# Side-chain swaps in a minibinder against a Paraburkholderia acylphosphatase

Target, acylphosphatase from Paraburkholderia: MDADDEDEALETRLVQVRGQVQGIGYREACVRQARAVGVTGWVRNRMDGSVEVMLQGSPEQLANMCAWLNDGMSAALVDELEVTEVPPPFARFDYFERLPTL

Starting minibinder, 90 residues: MSMKERVRRWLRLLYEFMEKILEVPDEEIEKGFNAAVDELRHLEEVVRGMPEELRVVEELLELMAGARTPEERREAIRRAMELIKRYLAQ

Predicted starting complex, target first:
């Protein structure tokens, strides 16, 4: 298997980030980091104060991204990071973007 | 998805958020209102090169401007939702 064959190694995870994570530039930092790592998906604020992140990529890319979500931004005080695997079939994302609060 | 389609999806999601804002009590409306304005300011940057979309976003921001009381903020949100709905119907 070629390591560049994303269809066979592609995973999707939904991540809920709780703590002091809104109003500090976390979403914009998340977009920059996801693009640097090569992860696609989206990030948005939730009305309950959490940040919700959809991540799609290789297991290694997603591990890197989740580590960053947990402690990669010193201004963020992350209390909890809940990761849920999204089973196939899942939507495909071609880029990483910020979505509106919901 | 084209950038135009992405903006339309963004506006549909913003409409949904605005519906939720109208459900909160007066003590919470300012926070929701300010979050909606923040989302519109972000979208304004995204659509800077898209004249039709920029015009709609600028009109939405104008509707939100100057609302101070809970009642004014709710009315601004309702008017913004009507504009979004009309735009999306095209």
């Amino acid at each position: 298997m070629d390591a560049d064959d994303e269809d066979e190694a592609l995973e999707t995870r939904l991540v809920q980030v709780r703590g002091q994570v809104q109003g500090i530039g976390y979403r914009e930092a998340c977009v920059r980091q996801a693009r640097a790592v090569g992860v696609t998906g989206w990030v948005r604020n939730r009305m309950d104060g959490s940040v919700e992140v959809m991540l799609q990529g290789s297991p290694e890319q997603l591990a890197n991204m989740c580590a960053w979500l947990n402690d990669g931004m010193s201004a963020a005080l992350v209390d909890e990071l809940e990761v849920t695997e999204v089973p196939p079939p899942f939507a495909r994302f071609d880029y990483f973007e910020r979505l509106p609060t919901l | 998805m084209s950038m135009k389609e992405r903006v339309r999806r963004w506006l549909r999601l913003l409409y949904e958020f605005m519906e939720k804002i109208l459900e909160v009590p007066d003590e919470e409306i300012e926070k929701g209102f300010n979050a909606a304005v923040d989302e519109l300011r972000h979208l304004e940057e995204v659509v800077r090169g898209m004249p039709e979309e920029l015009r709609v976003v600028e009109e939405l921001l104008e509707l939100m401007a100057g609302a101070r009381t809970p009642e004014e903020r709710r009315e601004a949100i309702r008017r913004a939702m009507e504009l979004i709905k009309r735009y999306l119907a095209q």

The site centres on the target's C-terminal stretch: Y95, the strand residues E97, R98 and L99, and the tail of P100, T101 and L102. Nearby, a target helix contributes R27 and a loop contributes M47. Binder helix 1 lays W10, L13 and F17 against the largely nonpolar part of this surface, while helix 2 presents D38 and E39 to the target's R27 and R98.

All structures and binding effects here are computed, so experiments could show something different. Each design makes one swap in the parent sequence, meaning the best binder sequence up to that point.

## E39→Q

For E39→Q, predicted affinity falls sharply relative to the parent sequence. Binder E39, on helix 2, forms salt bridges with target R27 and R98, rests against P100 and T101, and hydrogen-bonds to the side chain and backbone of T101. Glutamine has a similar size but no charge, and it yields no reliable binding pose, suggesting that the charge matters.

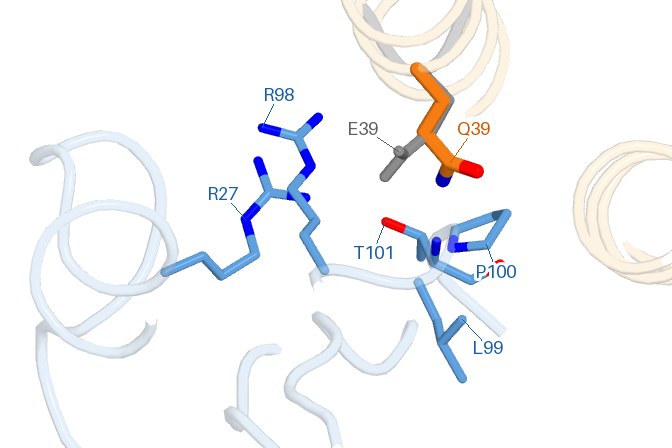
E39→Q is overlaid on the parent's pose near target R27, R98 and T101, with the old side chain gray, the new one orange and target residues blue. Throughout, dashed lines are the polar contacts of just the one model drawn; only those that persist from model to model count as bonds in the text.

## W10→F

The W10→F design has higher predicted affinity than its parent. On binder helix 1, phenylalanine keeps tryptophan's packing against target L99 and P100 but gives up a hydrogen bond to the R98 backbone. Binder R6 also loses its hydrogen bond to target Y95, while binder K20 gains contact with target L102. The smaller ring may fit well enough to outweigh the lost bonds. F10 is carried forward.

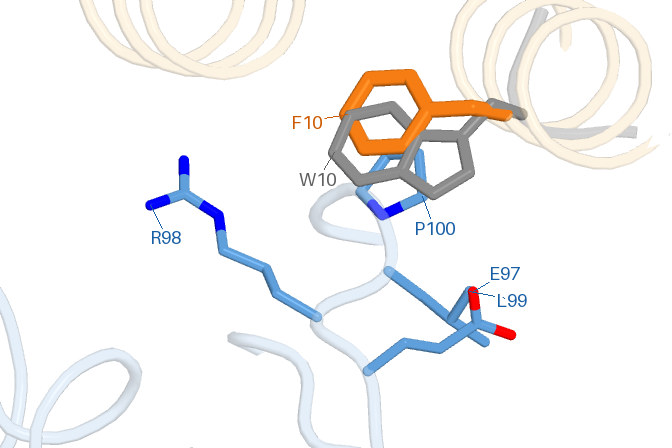
W10→F is shown beside target R98, L99 and P100.

## K20→Y

For K20→Y, modelled binding is lower. The lysine on binder helix 1 lies against target M47 and L102, whereas tyrosine only grazes M47. A new contact between binder A35 and target T101 does not make up the difference. A flexible chain probably follows this surface better than a rigid ring, and K20 stays.

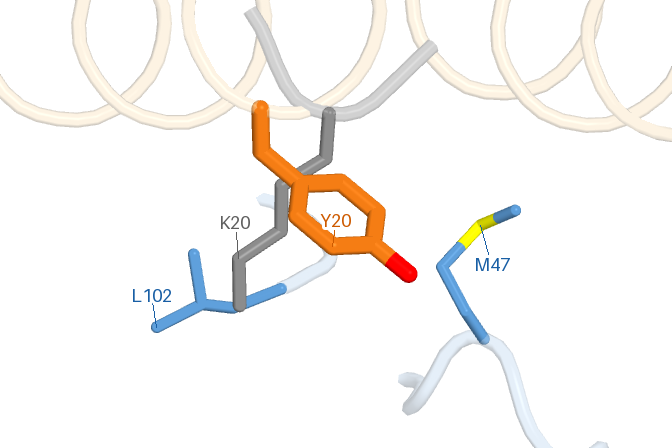
K20→Y is shown with target M47 and L102.

## D38→K

D38→K is predicted to impair binding severely. The aspartate on binder helix 2 pairs with target R27 and R98, and with lysine there the binder cannot be placed with confidence. The likely cause is that attraction to these arginines becomes repulsion. D38 is kept.

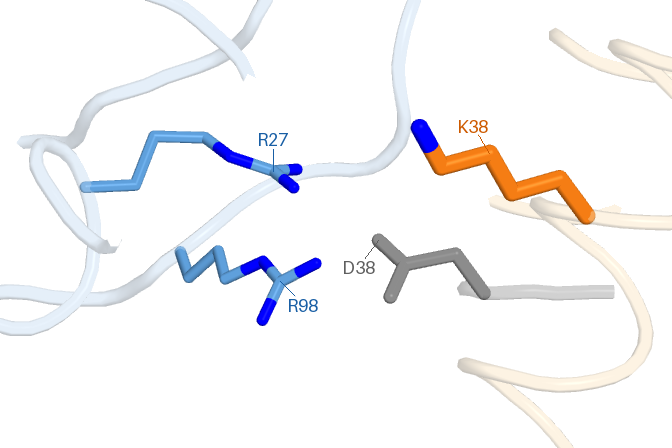
D38→K is shown with target R27 and R98.

## R9→K

With R9→K, computed affinity drops below the parent's. On binder helix 1, either residue forms a salt bridge with target E97. However, binder R6 loses its own bridge to E97, while binder K31 picks up contact with target M47. Keeping the charge is apparently not enough, perhaps because arginine's reach and broad tip support a better arrangement around E97.

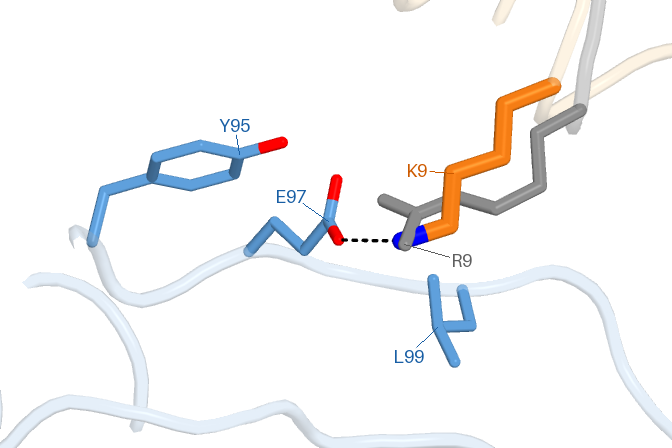
R9→K is shown near target Y95, E97 and L99.

## V56→H

The V56→H design shows higher predicted affinity than the parent sequence. Position 56 is on binder helix 3, and neither residue makes a lasting contact with the target, so the contacts do not explain the gain. H56 joins F10 in the parent.

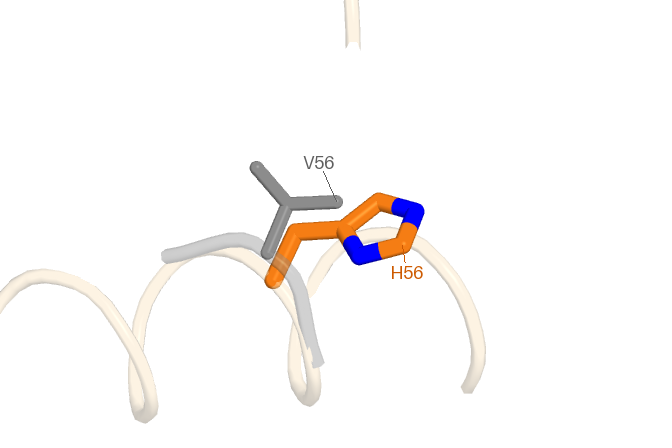
V56→H is shown with no target residue close enough to draw.

## E39→T

For E39→T, expected binding is far lower. No dependable pose emerges once binder E39 and its links to target R27, R98 and T101 are removed. Threonine can hydrogen-bond, but like glutamine it is neutral, which again points to the missing charge.

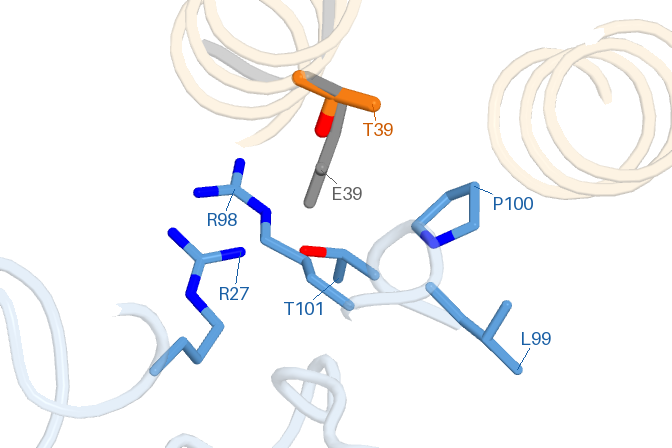
E39→T is overlaid on the parent's pose near target R27, R98 and T101.

## E39→I

E39→I appears in the predictions to weaken binding greatly. Isoleucine can reproduce neither the glutamate's salt bridges to the target arginines nor its hydrogen bonds to T101, and the binder's placement becomes uncertain. Nonpolar bulk seems no substitute, even beside target P100.

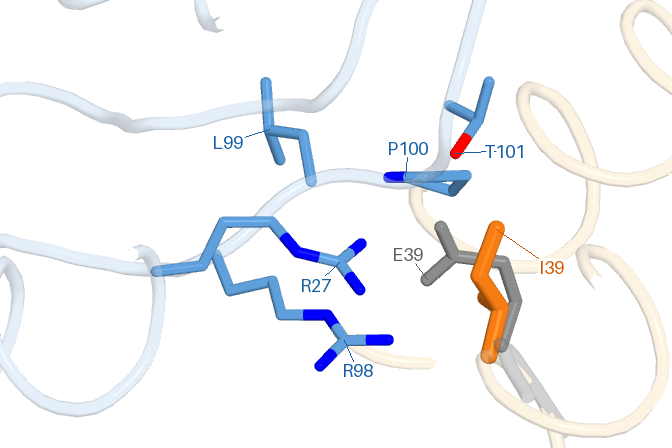
E39→I is overlaid on the parent's pose near target R27, R98, P100 and T101.

## F10→Y

For F10→Y, predicted affinity declines from the parent's. Both rings sit against target L99 and P100, and binder F17 even gains contact with target L102, so no lost contact accounts for the result. One possibility is that the added hydroxyl is awkward to bury. Phenylalanine, the smallest and least polar of the three aromatics tried here, stays.

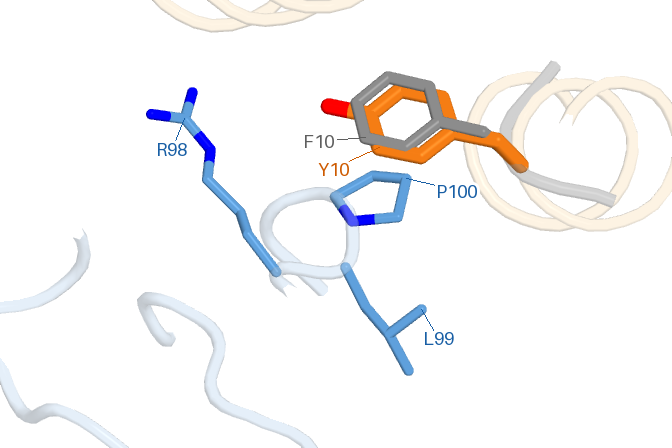
F10→Y is shown beside target R98, L99 and P100.

## D38→Y

The D38→Y design has much lower computed affinity than its parent. A bulky neutral ring replaces the binder carboxylate that bridges target R27 and R98, and no convincing complex results. Together with the lysine result, this suggests that the position needs an acid, although crowding could contribute to both.

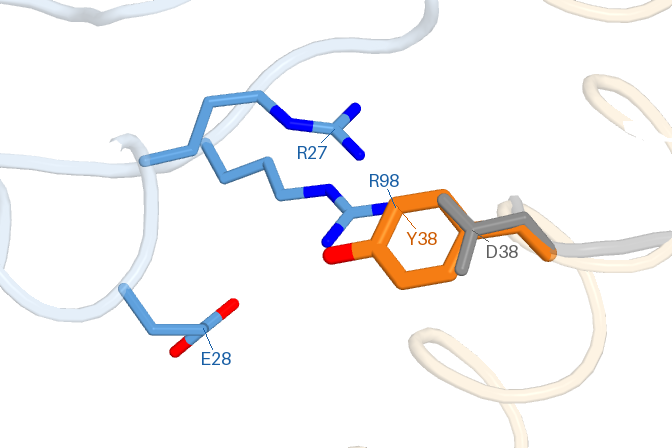
D38→Y is overlaid on the parent's pose near target R27, E28 and R98.

## R9→V

For R9→V, modelled binding is far weaker. Binder R9 reaches target E97 with a salt bridge that a short, uncharged valine cannot make, and the design has no trustworthy pose. Losing that bridge is plausibly part of the cost, and valine's branched side chain is also poorly suited to a helix.

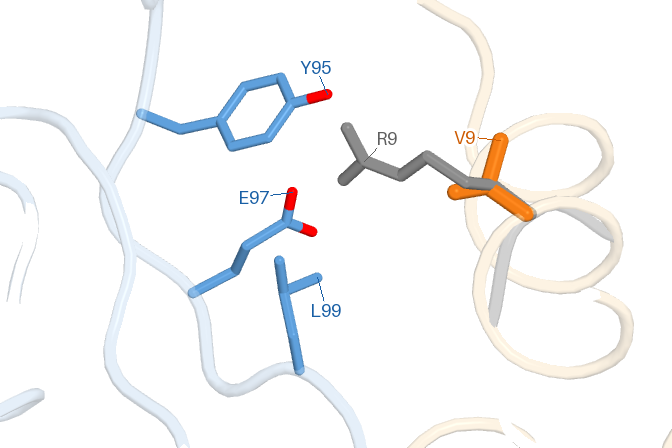
R9→V is overlaid on the parent's pose near target Y95, E97 and L99.

## G32→Y

G32→Y is predicted to improve binding. Glycine on binder helix 2 has no persistent target contact, whereas tyrosine nestles against target M47 and hydrogen-bonds to its backbone. On helix 1, binder R9 gains packing with target L99, and binder L14 with target P100. The added contacts probably explain the gain, and replacing glycine may also steady the helix. Y32 is carried forward with F10 and H56.

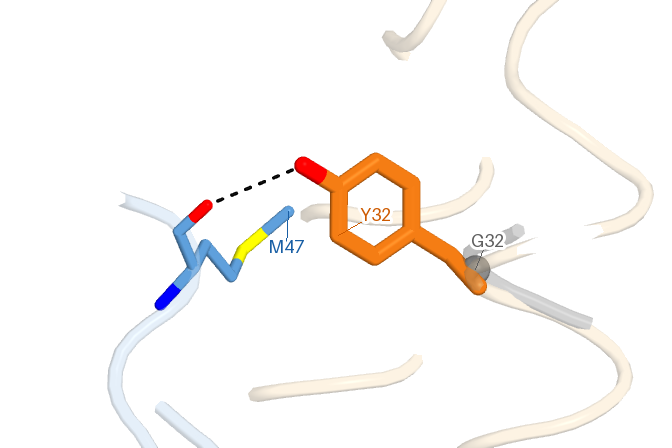
G32→Y is shown beside target M47.

## F17→Y

With F17→Y, expected affinity falls relative to the parent sequence. The ring on binder helix 1 still meets target M47 and T101, but binder R9 loses its packing with target L99. The hydroxyl gains no hydrogen bond to the target and may shift how the helix sits. F17 stays.

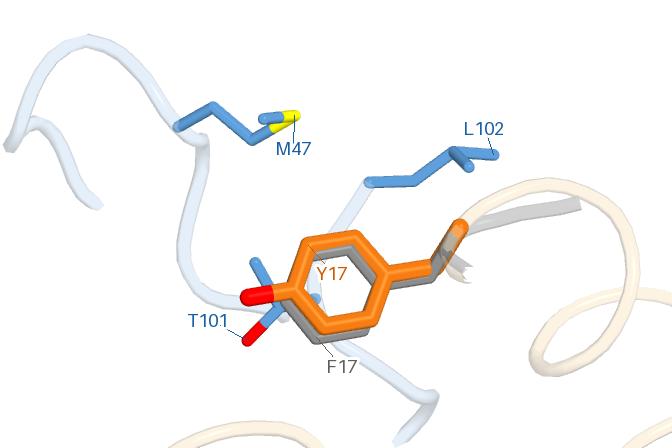
F17→Y is shown with target M47, T101 and L102.

## E16→W

The E16→W design has far lower predicted affinity than its parent. Glutamate and tryptophan both lie against target L102 from binder helix 1, so the contacts leave this large loss unexplained. The swap is dropped.

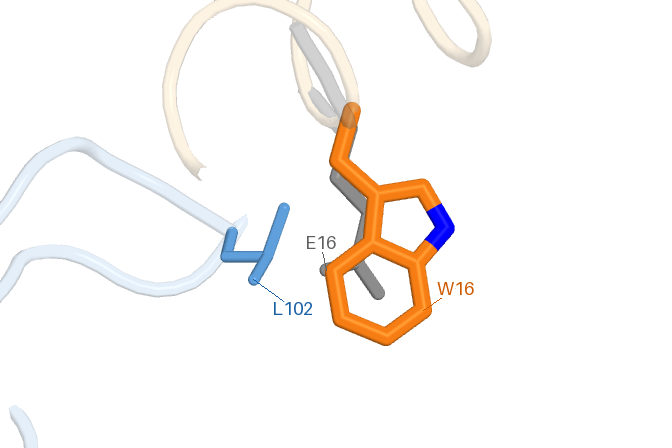
E16→W is shown beside target L102.

## R9→A

For R9→A, computed binding is lower. Alanine gives up both the salt bridge to target E97 and the packing with L99, and binder L14 loses contact with target P100. The penalty is milder than valine's, which would fit alanine's preference for helices, though the two swaps have different parents.

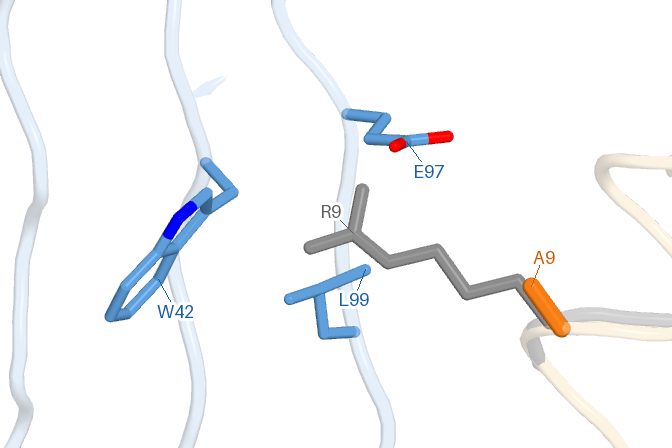
R9→A is shown near target W42, E97 and L99.

## E39→D

E39→D appears to leave predicted binding about level. Aspartate keeps the salt bridges to target R27 and R98, the contact with P100 and the hydrogen bonds to T101. Binder D38 adds a backbone hydrogen bond to target R98. Set beside the neutral replacements, this suggests that the carboxylate matters more than side-chain length. The parent retains E39.

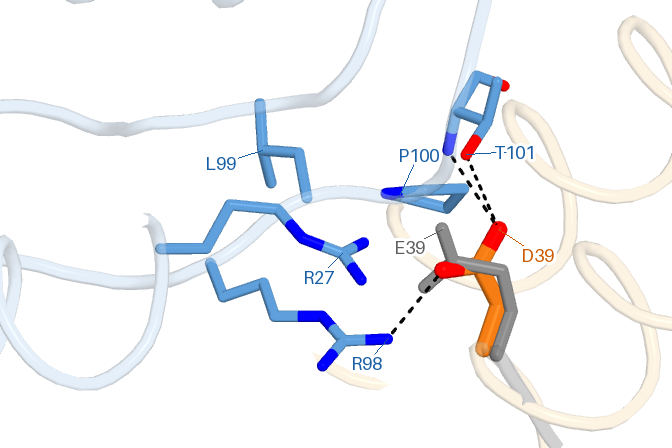
E39→D is shown with target R27, R98, P100 and T101.

## E16→F

For E16→F, modelled affinity drops steeply from the parent's. Binder E16 touches target L102, but the phenylalanine design has no reliable pose in which to check that contact. Both aromatics tried here fare badly, so either ring bulk or the lost charge may be responsible.

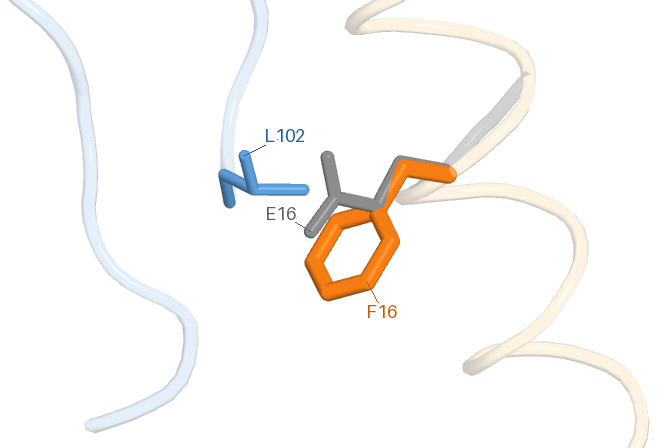
E16→F is overlaid on the parent's pose beside target L102.

## F17→S

The F17→S design has much lower expected affinity than the parent sequence. Serine hydrogen-bonds to the backbone of target T101 but loses the ring's packing with M47 and T101. Binder R9 also loses contact with target L99, and binder E16 and K20 with target L102. The ring probably helps seat helix 1 as a whole, a job the new hydrogen bond does not take over.

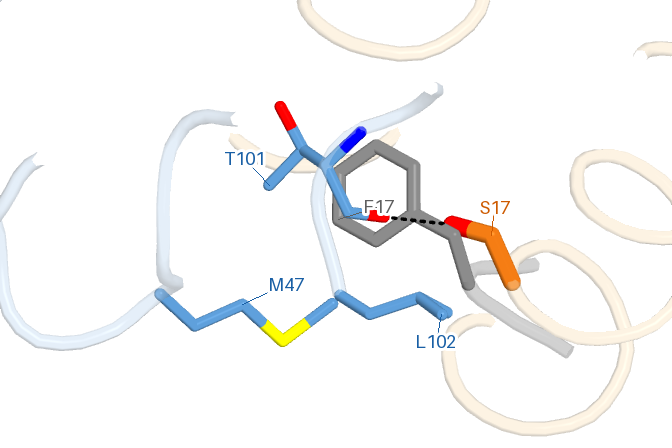
F17→S is shown with target M47, T101 and L102.

## W10→F/G32→Y/V56→H

The best design overall carries W10→F/G32→Y/V56→H. Its predicted binding is far better than the starting sequence's, and its interface is modelled with confidence.

Final sequence: MSMKERVRRFLRLLYEFMEKILEVPDEEIEKYFNAAVDELRHLEEVVRGMPEELRHVEELLELMAGARTPEERREAIRRAMELIKRYLAQ

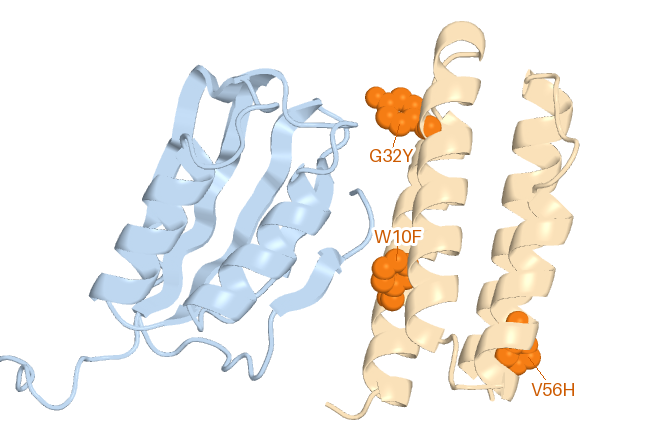
The whole complex is shown with the target pale blue, the binder pale orange and the W10→F/G32→Y/V56→H side chains as orange spheres.

## What this target wants from a binder

The predictions favor acids at binder positions 38 and 39, facing target R27 and R98. Aspartate serves at 38, and either glutamate or aspartate at 39. Every neutral or positive replacement tried at these positions carries a large predicted penalty. At binder position 9, arginine pairs with target E97 and is preferred to lysine, alanine and valine.

For packing, the predictions favor phenylalanine at binder position 10, against target L99 and P100, and at 17, against target M47 and T101. Binder L13 and L14 add to this nonpolar face, though neither is varied. Tyrosine is favored over glycine at binder position 32, where it finds both packing and a backbone hydrogen bond at target M47. Binder E16 and K20, beside target L102, are preferred to the aromatics tried there, and H56 helps for no reason visible at the interface.

Beyond disturbing the charged pairs, the predictions argue against tyrosine at 10, 17 or 20, tryptophan at 10, and especially a large ring at 16 or serine at 17. They also caution against trading close nonpolar packing for an extra hydrogen bond.